Interviewer: The target is an EthD domain-containing protein from Agaricales: MSLRQDRVRILAFIKKVDSVSKEEFSRYWVEDHSKIFMSMAIAKTNLLKYEQAHTNDAICKVFEGMGMHPPPWDGMATFEAESYEKIFAVFKDEEYLKIVLPDELKFIDRPNCKMLPLDLAPILDRETTE

The starting nanobody, numbered sequentially along its chain, is: QVQLQESGGGLEQPGGSLRLSCATSGVFSDKNLTGWYRQAPGKQRELVATFITDDTIYYADFVEGRFTISRDNAKNTVYLQMNGLRPEDTAVYYCHAWILLDDSVFFQDYWGQGTQVTVSS

Every structure and binding effect here is computed rather than measured.

True or false: with p.Val105Met, the nanobody binds less well than the starting sequence.

Designer: False; it is predicted to bind about as well. Binder Val105, in CDR3, rests against Phe88 on a target helix, and methionine does the same. The longer hydrophobic side chain seems to add nothing, so the starting design remains the parent sequence.

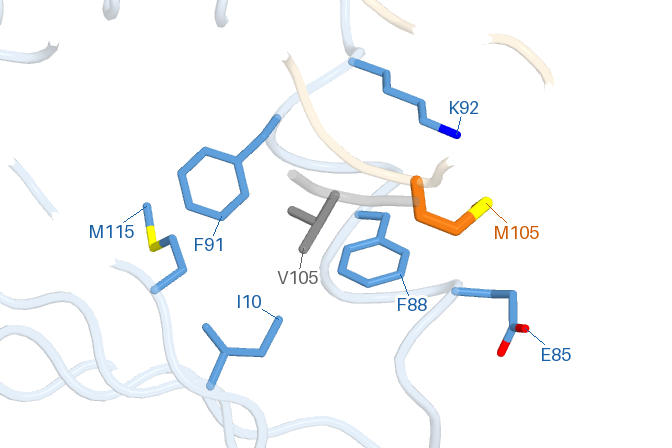
Binder p.Val105Met is shown near target Phe88, with the old side chain gray, the new one orange and target residues blue. The close-ups each come from a single predicted structure, whose polar contacts are dashed; a bond that most other predictions lack is treated as absent in the text.

Interviewer: Should p.Leu100Glu with p.Val105Ile be considered a gain-of-binding variant?

Designer: No, predicted binding is neutral. In CDR3, Glu100 replaces leucine's packing against target Lys92 with a salt bridge, while Ile105 still meets target Phe88. The charge pair may only repay the lost packing and the cost of shedding water. Neither mutation is kept.

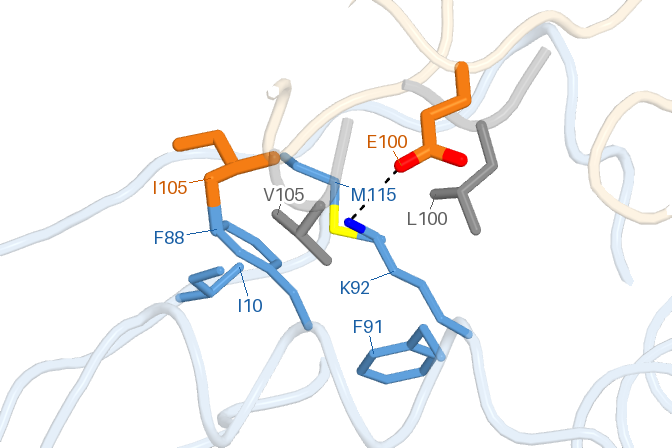
Binder p.Val105Ile and p.Leu100Glu appear with target Phe88 and Lys92.

Interviewer: Predict the outcome of p.Phe28Ile with p.Asp55Glu on complex formation.

Designer: It is predicted to be disfavoured, and the nanobody cannot be placed reliably. Neither Phe28 in CDR1 nor Asp55 in CDR2 touches the target consistently in the parent sequence, so contacts do not explain the loss.

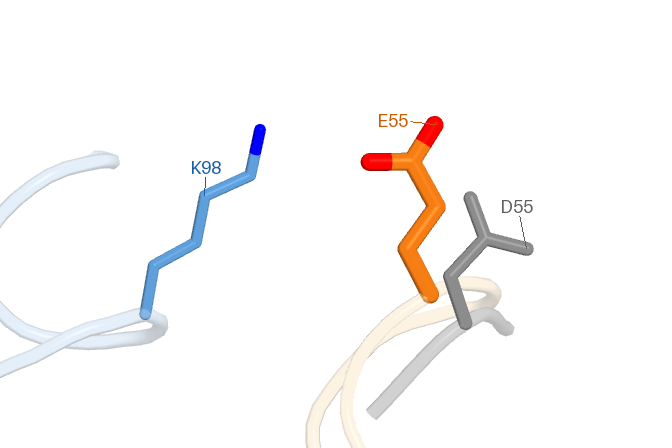
Binder p.Asp55Glu is drawn with target Lys98.

Interviewer: True or false: p.Tyr58Gln weakens binding.

Designer: True, predicted binding is far weaker. Tyr58 in CDR2 lies against target Leu105, whereas the glutamine design has no dependable bound structure. A flexible polar side chain probably cannot replace the ring's broad surface against leucine.

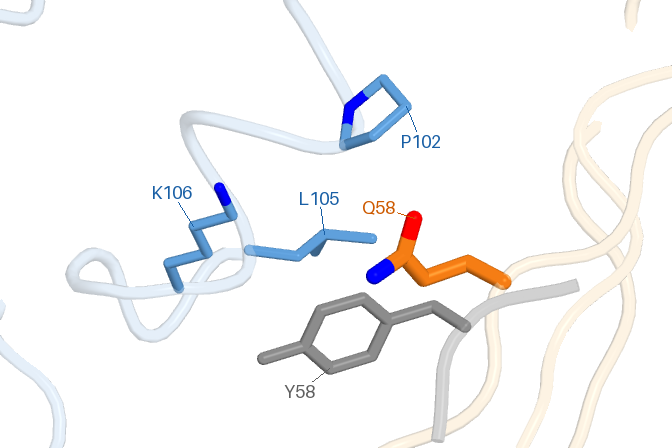
Binder p.Tyr58Gln appears with target Pro102, Leu105 and Lys106.

Interviewer: Does a design combining p.Ile52Phe, p.Tyr58Phe and p.Asp109Glu gain binding?

Designer: No, it shows a large predicted loss, and its placement is uncertain. In the parent sequence, Ile52 and Tyr58 of CDR2 contact target Leu97 and Leu105 respectively, and Asp109 of CDR3 grazes target Pro111. Added bulk, a missing hydroxyl or a longer acid could each be responsible.

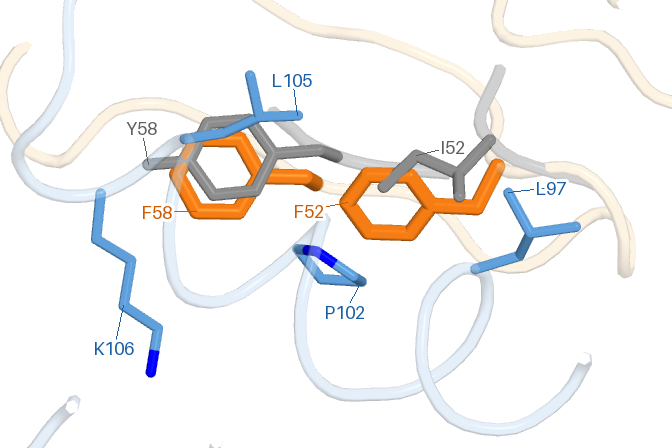
Binder p.Ile52Phe and p.Tyr58Phe are shown with target Leu97 and Leu105.

Interviewer: What do p.Tyr58Leu and p.His96Ser together do to complex formation?

Designer: It is predicted to be strongly disfavoured, with no trustworthy arrangement. The binder gives up the ring that covers target Leu105 and a CDR3 histidine that brushes target Pro111. I suspect the tyrosine, given the glutamine result, but this pair cannot settle it.

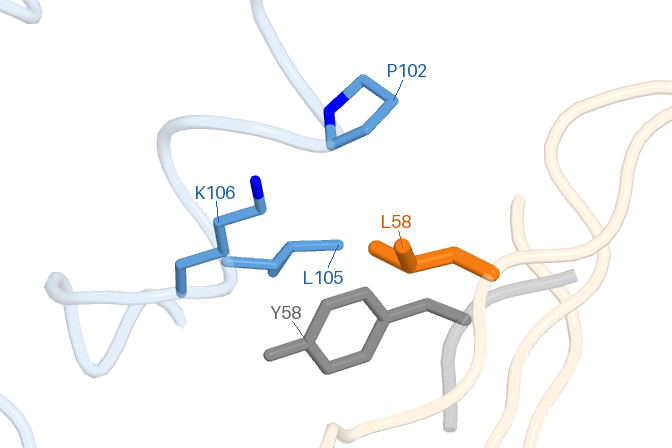
Binder p.Tyr58Leu is drawn with target Pro102, Leu105 and Lys106.

Interviewer: True or false: with p.Leu33Met and p.Phe106Trp, the nanobody no longer binds as well as the parent sequence.

Designer: False; it is predicted to bind better. In CDR1, Leu33 contacts target Leu101, while Met33 has no steady partner. In CDR3, Phe106 meets target Met115 and Pro117, while Trp106 retains Met115. The larger ring may cover that strand methionine better, but the contacts do not clearly explain the gain, and neither mutation is isolated. This design becomes the parent sequence.

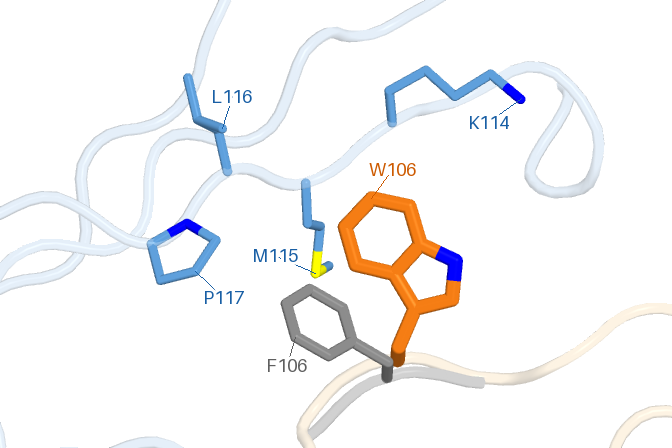
Binder p.Phe106Trp appears with target Met115 and Pro117.

Interviewer: Is p.Ser104Arg with p.Asp109Ile a gain-of-binding variant?

Designer: No, predicted binding falls sharply, leaving no reliable complex. In the current parent sequence, Ser104 in CDR3 skims target Lys92, and binder Asp109 sits against target Pro111. Both mutations make the loop more positive, which may suit this lysine- and arginine-bearing surface poorly.

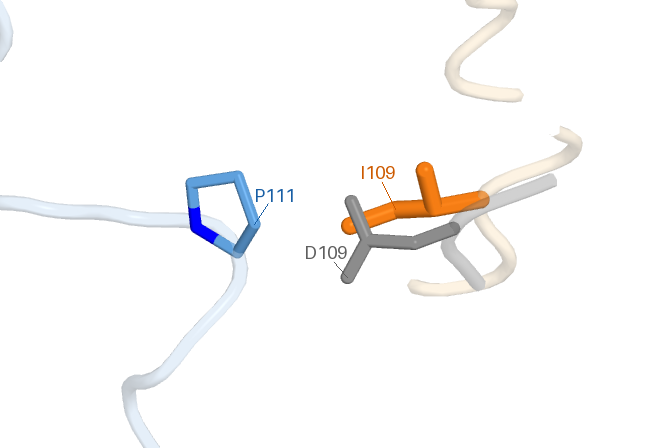
Binder p.Asp109Ile is shown with target Pro111.

Interviewer: Predict the effect of p.Thr56Asp, p.His96Ser and p.Trp98Tyr on complex formation.

Designer: It is predicted to be heavily disfavoured, and the new contacts are unresolved. Trp98 in CDR3 spans target Leu101, Leu105 and Arg110, a patch tyrosine may be too small to cover. Binder Thr56 only grazes target Lys98 and Pro102, as binder His96 does target Pro111, but those mutations could also contribute.

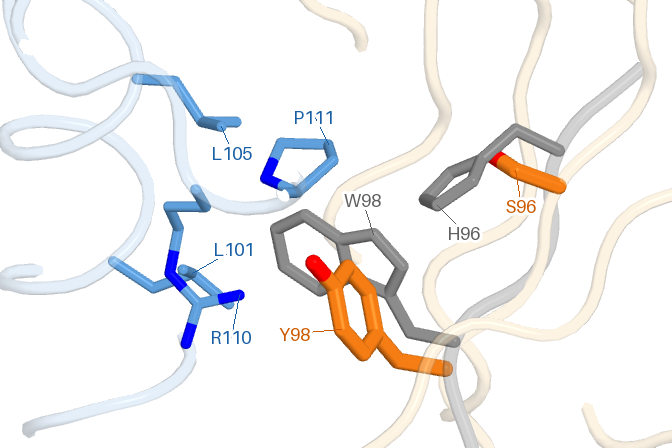
Binder p.Trp98Tyr and p.His96Ser appear with target Leu101, Leu105, Arg110 and Pro111.

Interviewer: True or false: p.Tyr58Glu binds less well than the parent sequence.

Designer: True, it is expected to bind far less well. Here binder Tyr58 lies along target Leu105 and Lys106 and hydrogen-bonds to the Leu105 backbone. Glutamate yields no convincing bound structure. Any attraction to the lysine apparently cannot make up for losing the ring and its hydroxyl.

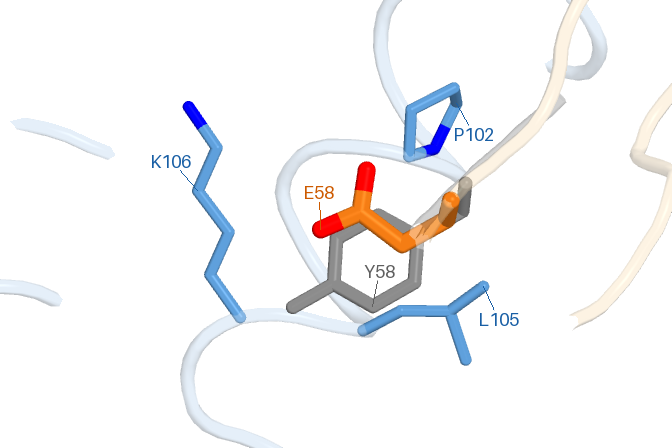
Binder p.Tyr58Glu is drawn with target Leu105 and Lys106.

Interviewer: Should p.Asp109Arg be considered a gain-of-binding variant?

Designer: No, the computed loss is large. Binder Asp109 leans on target Pro111, and with arginine the nanobody has no clear placement. This position therefore matters on its own, perhaps because a short acid suits the space near target Arg110 or supports the shape of CDR3.

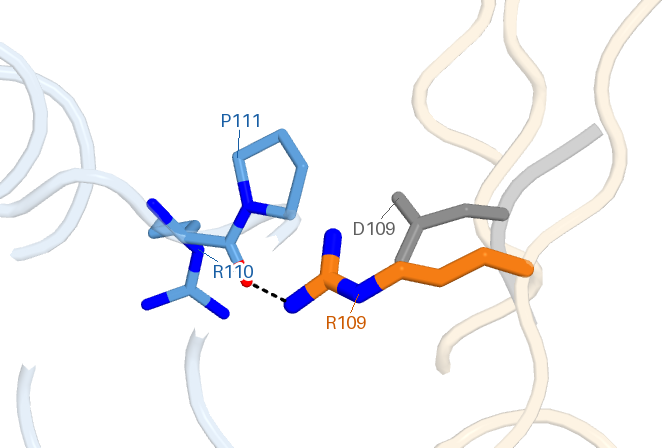
Binder p.Asp109Arg appears with target Arg110 and Pro111.

Interviewer: How does p.Phe107Tyr affect complex formation?

Designer: It is predicted to be strongly favoured. Phe107 in CDR3 hardly reaches target Phe91 and Arg110, whereas Tyr107 hydrogen-bonds to the Phe91 backbone and presses against target Lys92. The added hydroxyl plausibly anchors the loop to this helix.

Elsewhere, binder Met33 picks up target Leu105, binder Trp106 reaches target Phe91, and binder Val105 gains a backbone hydrogen bond to target Lys92. Binder Ile52, Trp98 and Asp109 lose their packing against target Leu97, Arg110 and Pro111 respectively. This design becomes the parent sequence.

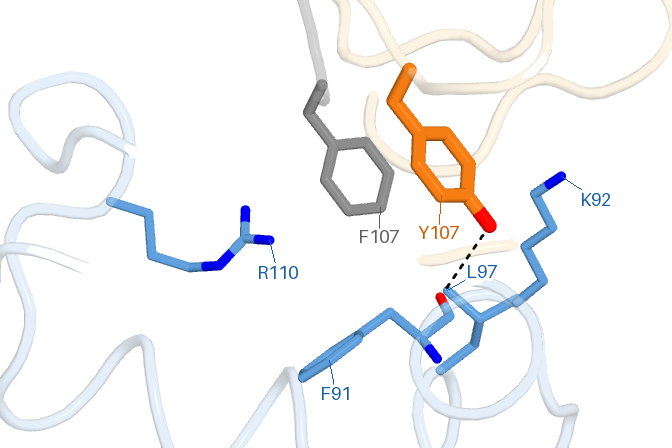
Binder p.Phe107Tyr is shown with target Phe91, Lys92 and Arg110.

Interviewer: True or false: combining p.Thr53Leu, p.Thr56Ile and p.Val105Pro weakens binding.

Designer: False; predicted binding improves. In CDR2, Leu53 keeps threonine's contact with target Leu97 and adds Lys98. Binder Ile56 also meets that lysine, where Thr56 only brushes target Pro102. Binder Pro105 preserves the backbone hydrogen bond to target Lys92, and binder Trp98 gains target Leu97 and Arg110.

Hydrophobic side chains may suit lysine's hydrocarbon stem, and proline may stiffen CDR3, but their effects cannot be separated. All three enter the parent sequence.

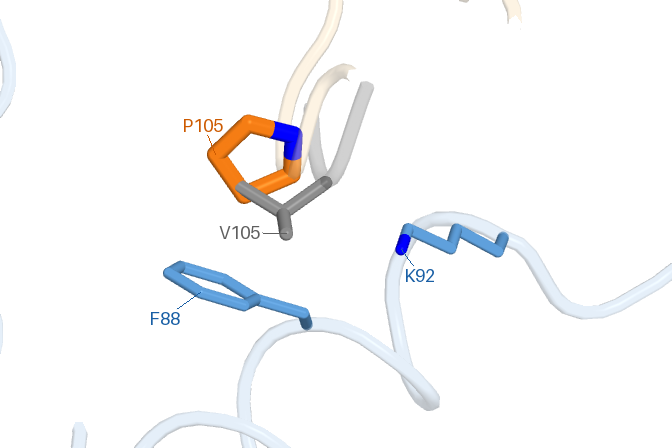
Binder p.Val105Pro is drawn with target Phe88 and Lys92.

Interviewer: Does p.Asp109Phe count as a gain-of-binding variant?

Designer: No, modelled binding is far weaker. Binder Phe109 settles against target Pro111, which the aspartate now scarcely touches, but binder Trp98 loses target Leu97. Extra local packing apparently cannot replace what the short acid provides, possibly support for the loop's shape.

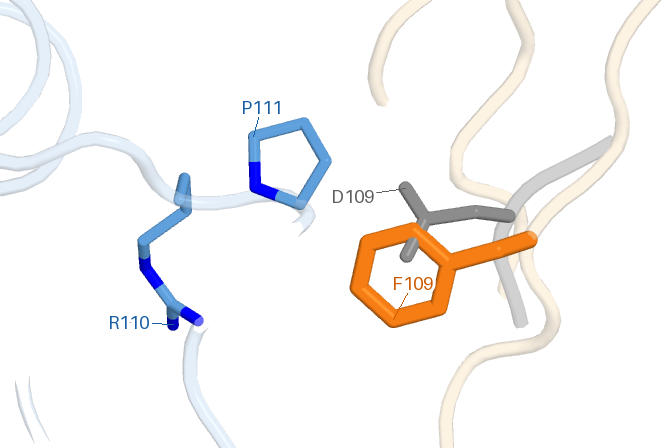
Binder p.Asp109Phe appears with target Arg110 and Pro111.

Interviewer: Predict the outcome of p.Ile52Trp with p.Tyr58Leu.

Designer: Complex formation is predicted to be strongly disfavoured. Binder Trp52 keeps isoleucine's contacts with target Leu101 and Pro102 and adds a hydrogen bond to the target Leu97 backbone. Binder Leu58, however, meets target Pro102 instead of Leu105 and Lys106. Binder Met33 also loses target Leu101 and Leu105, and binder Trp98 loses target Leu97. The new bond seems outweighed by looser packing along the helix, which either mutation could cause.

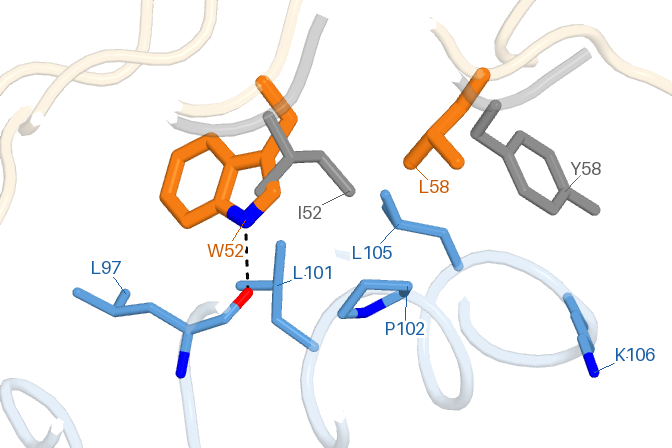
Binder p.Ile52Trp and p.Tyr58Leu are shown with target Leu97, Leu101, Pro102 and Leu105.

Interviewer: True or false: with p.Tyr58His and p.Asp109Pro, binding falls below that of the parent sequence.

Designer: True, it is predicted to fall far below. Binder His58 retains target Leu105 but not Lys106, and binder Pro109 lacks aspartate's faint contact with target Pro111. Binder Trp98 leaves target Leu97 and Arg110, and binder Tyr107 loses its hydrogen bond to target Phe91. The smaller ring may lack reach, and proline here may distort CDR3.

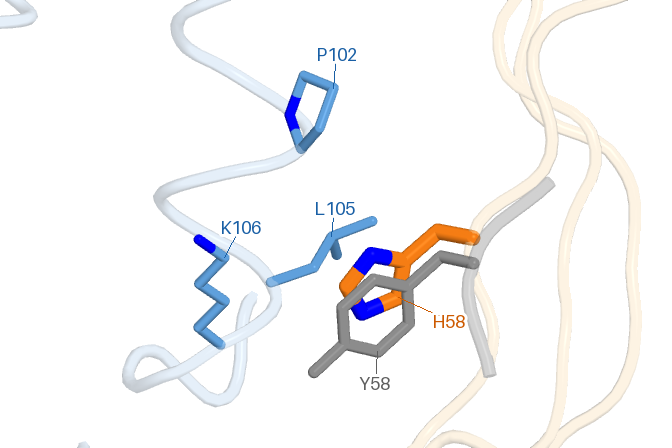
Binder p.Tyr58His is drawn with target Leu105 and Lys106.

Interviewer: Should p.Ile56Gln be considered a gain-of-binding variant?

Designer: No, predicted binding is about unchanged. Binder Gln56 trades isoleucine's packing against target Lys98 for a hydrogen bond to its backbone, while binder Asp54 gains packing and a salt bridge with that lysine. The exchange seems even, and the parent sequence keeps isoleucine.

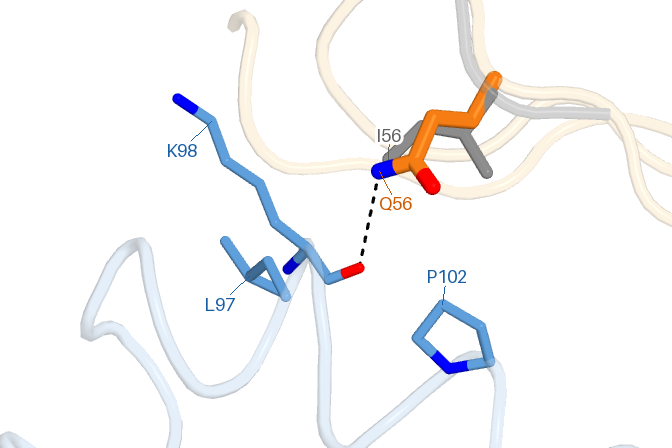
Binder p.Ile56Gln appears with target Leu97, Lys98 and Pro102.

Interviewer: Which design is best overall?

Designer: The one carrying p.Leu33Met, p.Thr53Leu, p.Thr56Ile, p.Val105Pro, p.Phe106Trp and p.Phe107Tyr. It has a confidently modelled interface and is predicted to bind far better than the start. Its sequence is: QVQLQESGGGLEQPGGSLRLSCATSGVFSDKNMTGWYRQAPGKQRELVATFILDDIIYYADFVEGRFTISRDNAKNTVYLQMNGLRPEDTAVYYCHAWILLDDSPWYQDYWGQGTQVTVSS

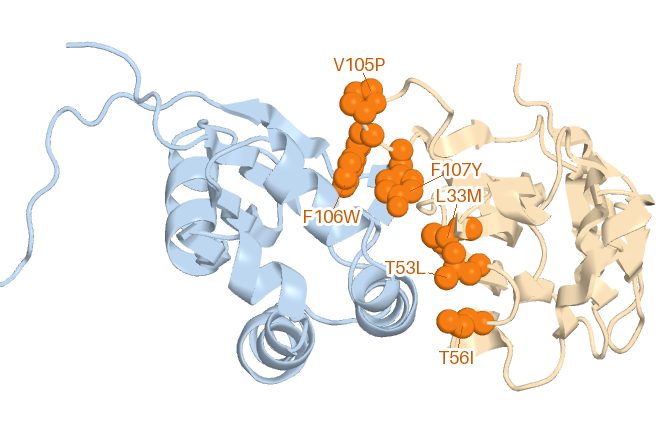
The whole final complex shows the target in pale blue, the binder in pale orange and the mutated side chains as orange spheres.

Interviewer: What does this target want from a binder?

Designer: The predictions favour hydrophobic and aromatic cover for the target's helical surface from Leu97 to Arg110, supplied by binder Met33, Ile52, Leu53, Tyr58 and Trp98. In the nanobody framework, Leu47 adds to the cover of target Leu105, Tyr37 and Trp111 meet target Pro111, and Gln44 meets target Asp18.

The clearest single gain is binder Tyr107, an aromatic able to hydrogen-bond to the target Phe91 backbone. Beside it, the broad ring of binder Trp106 covers target Phe88, Phe91 and Met115, while binder Leu100 and the Pro105 backbone engage target Lys92. There is some freedom at binder position 56, which accepts isoleucine or glutamine, and at 105, which tolerates several nonpolar residues.

The predictions argue against replacing binder Tyr58 or Asp109: every design that does so fares far worse, even though the aspartate makes little contact. Shrinking binder Trp98 or enlarging Ile52 also looks risky, although that evidence comes only from combined mutations.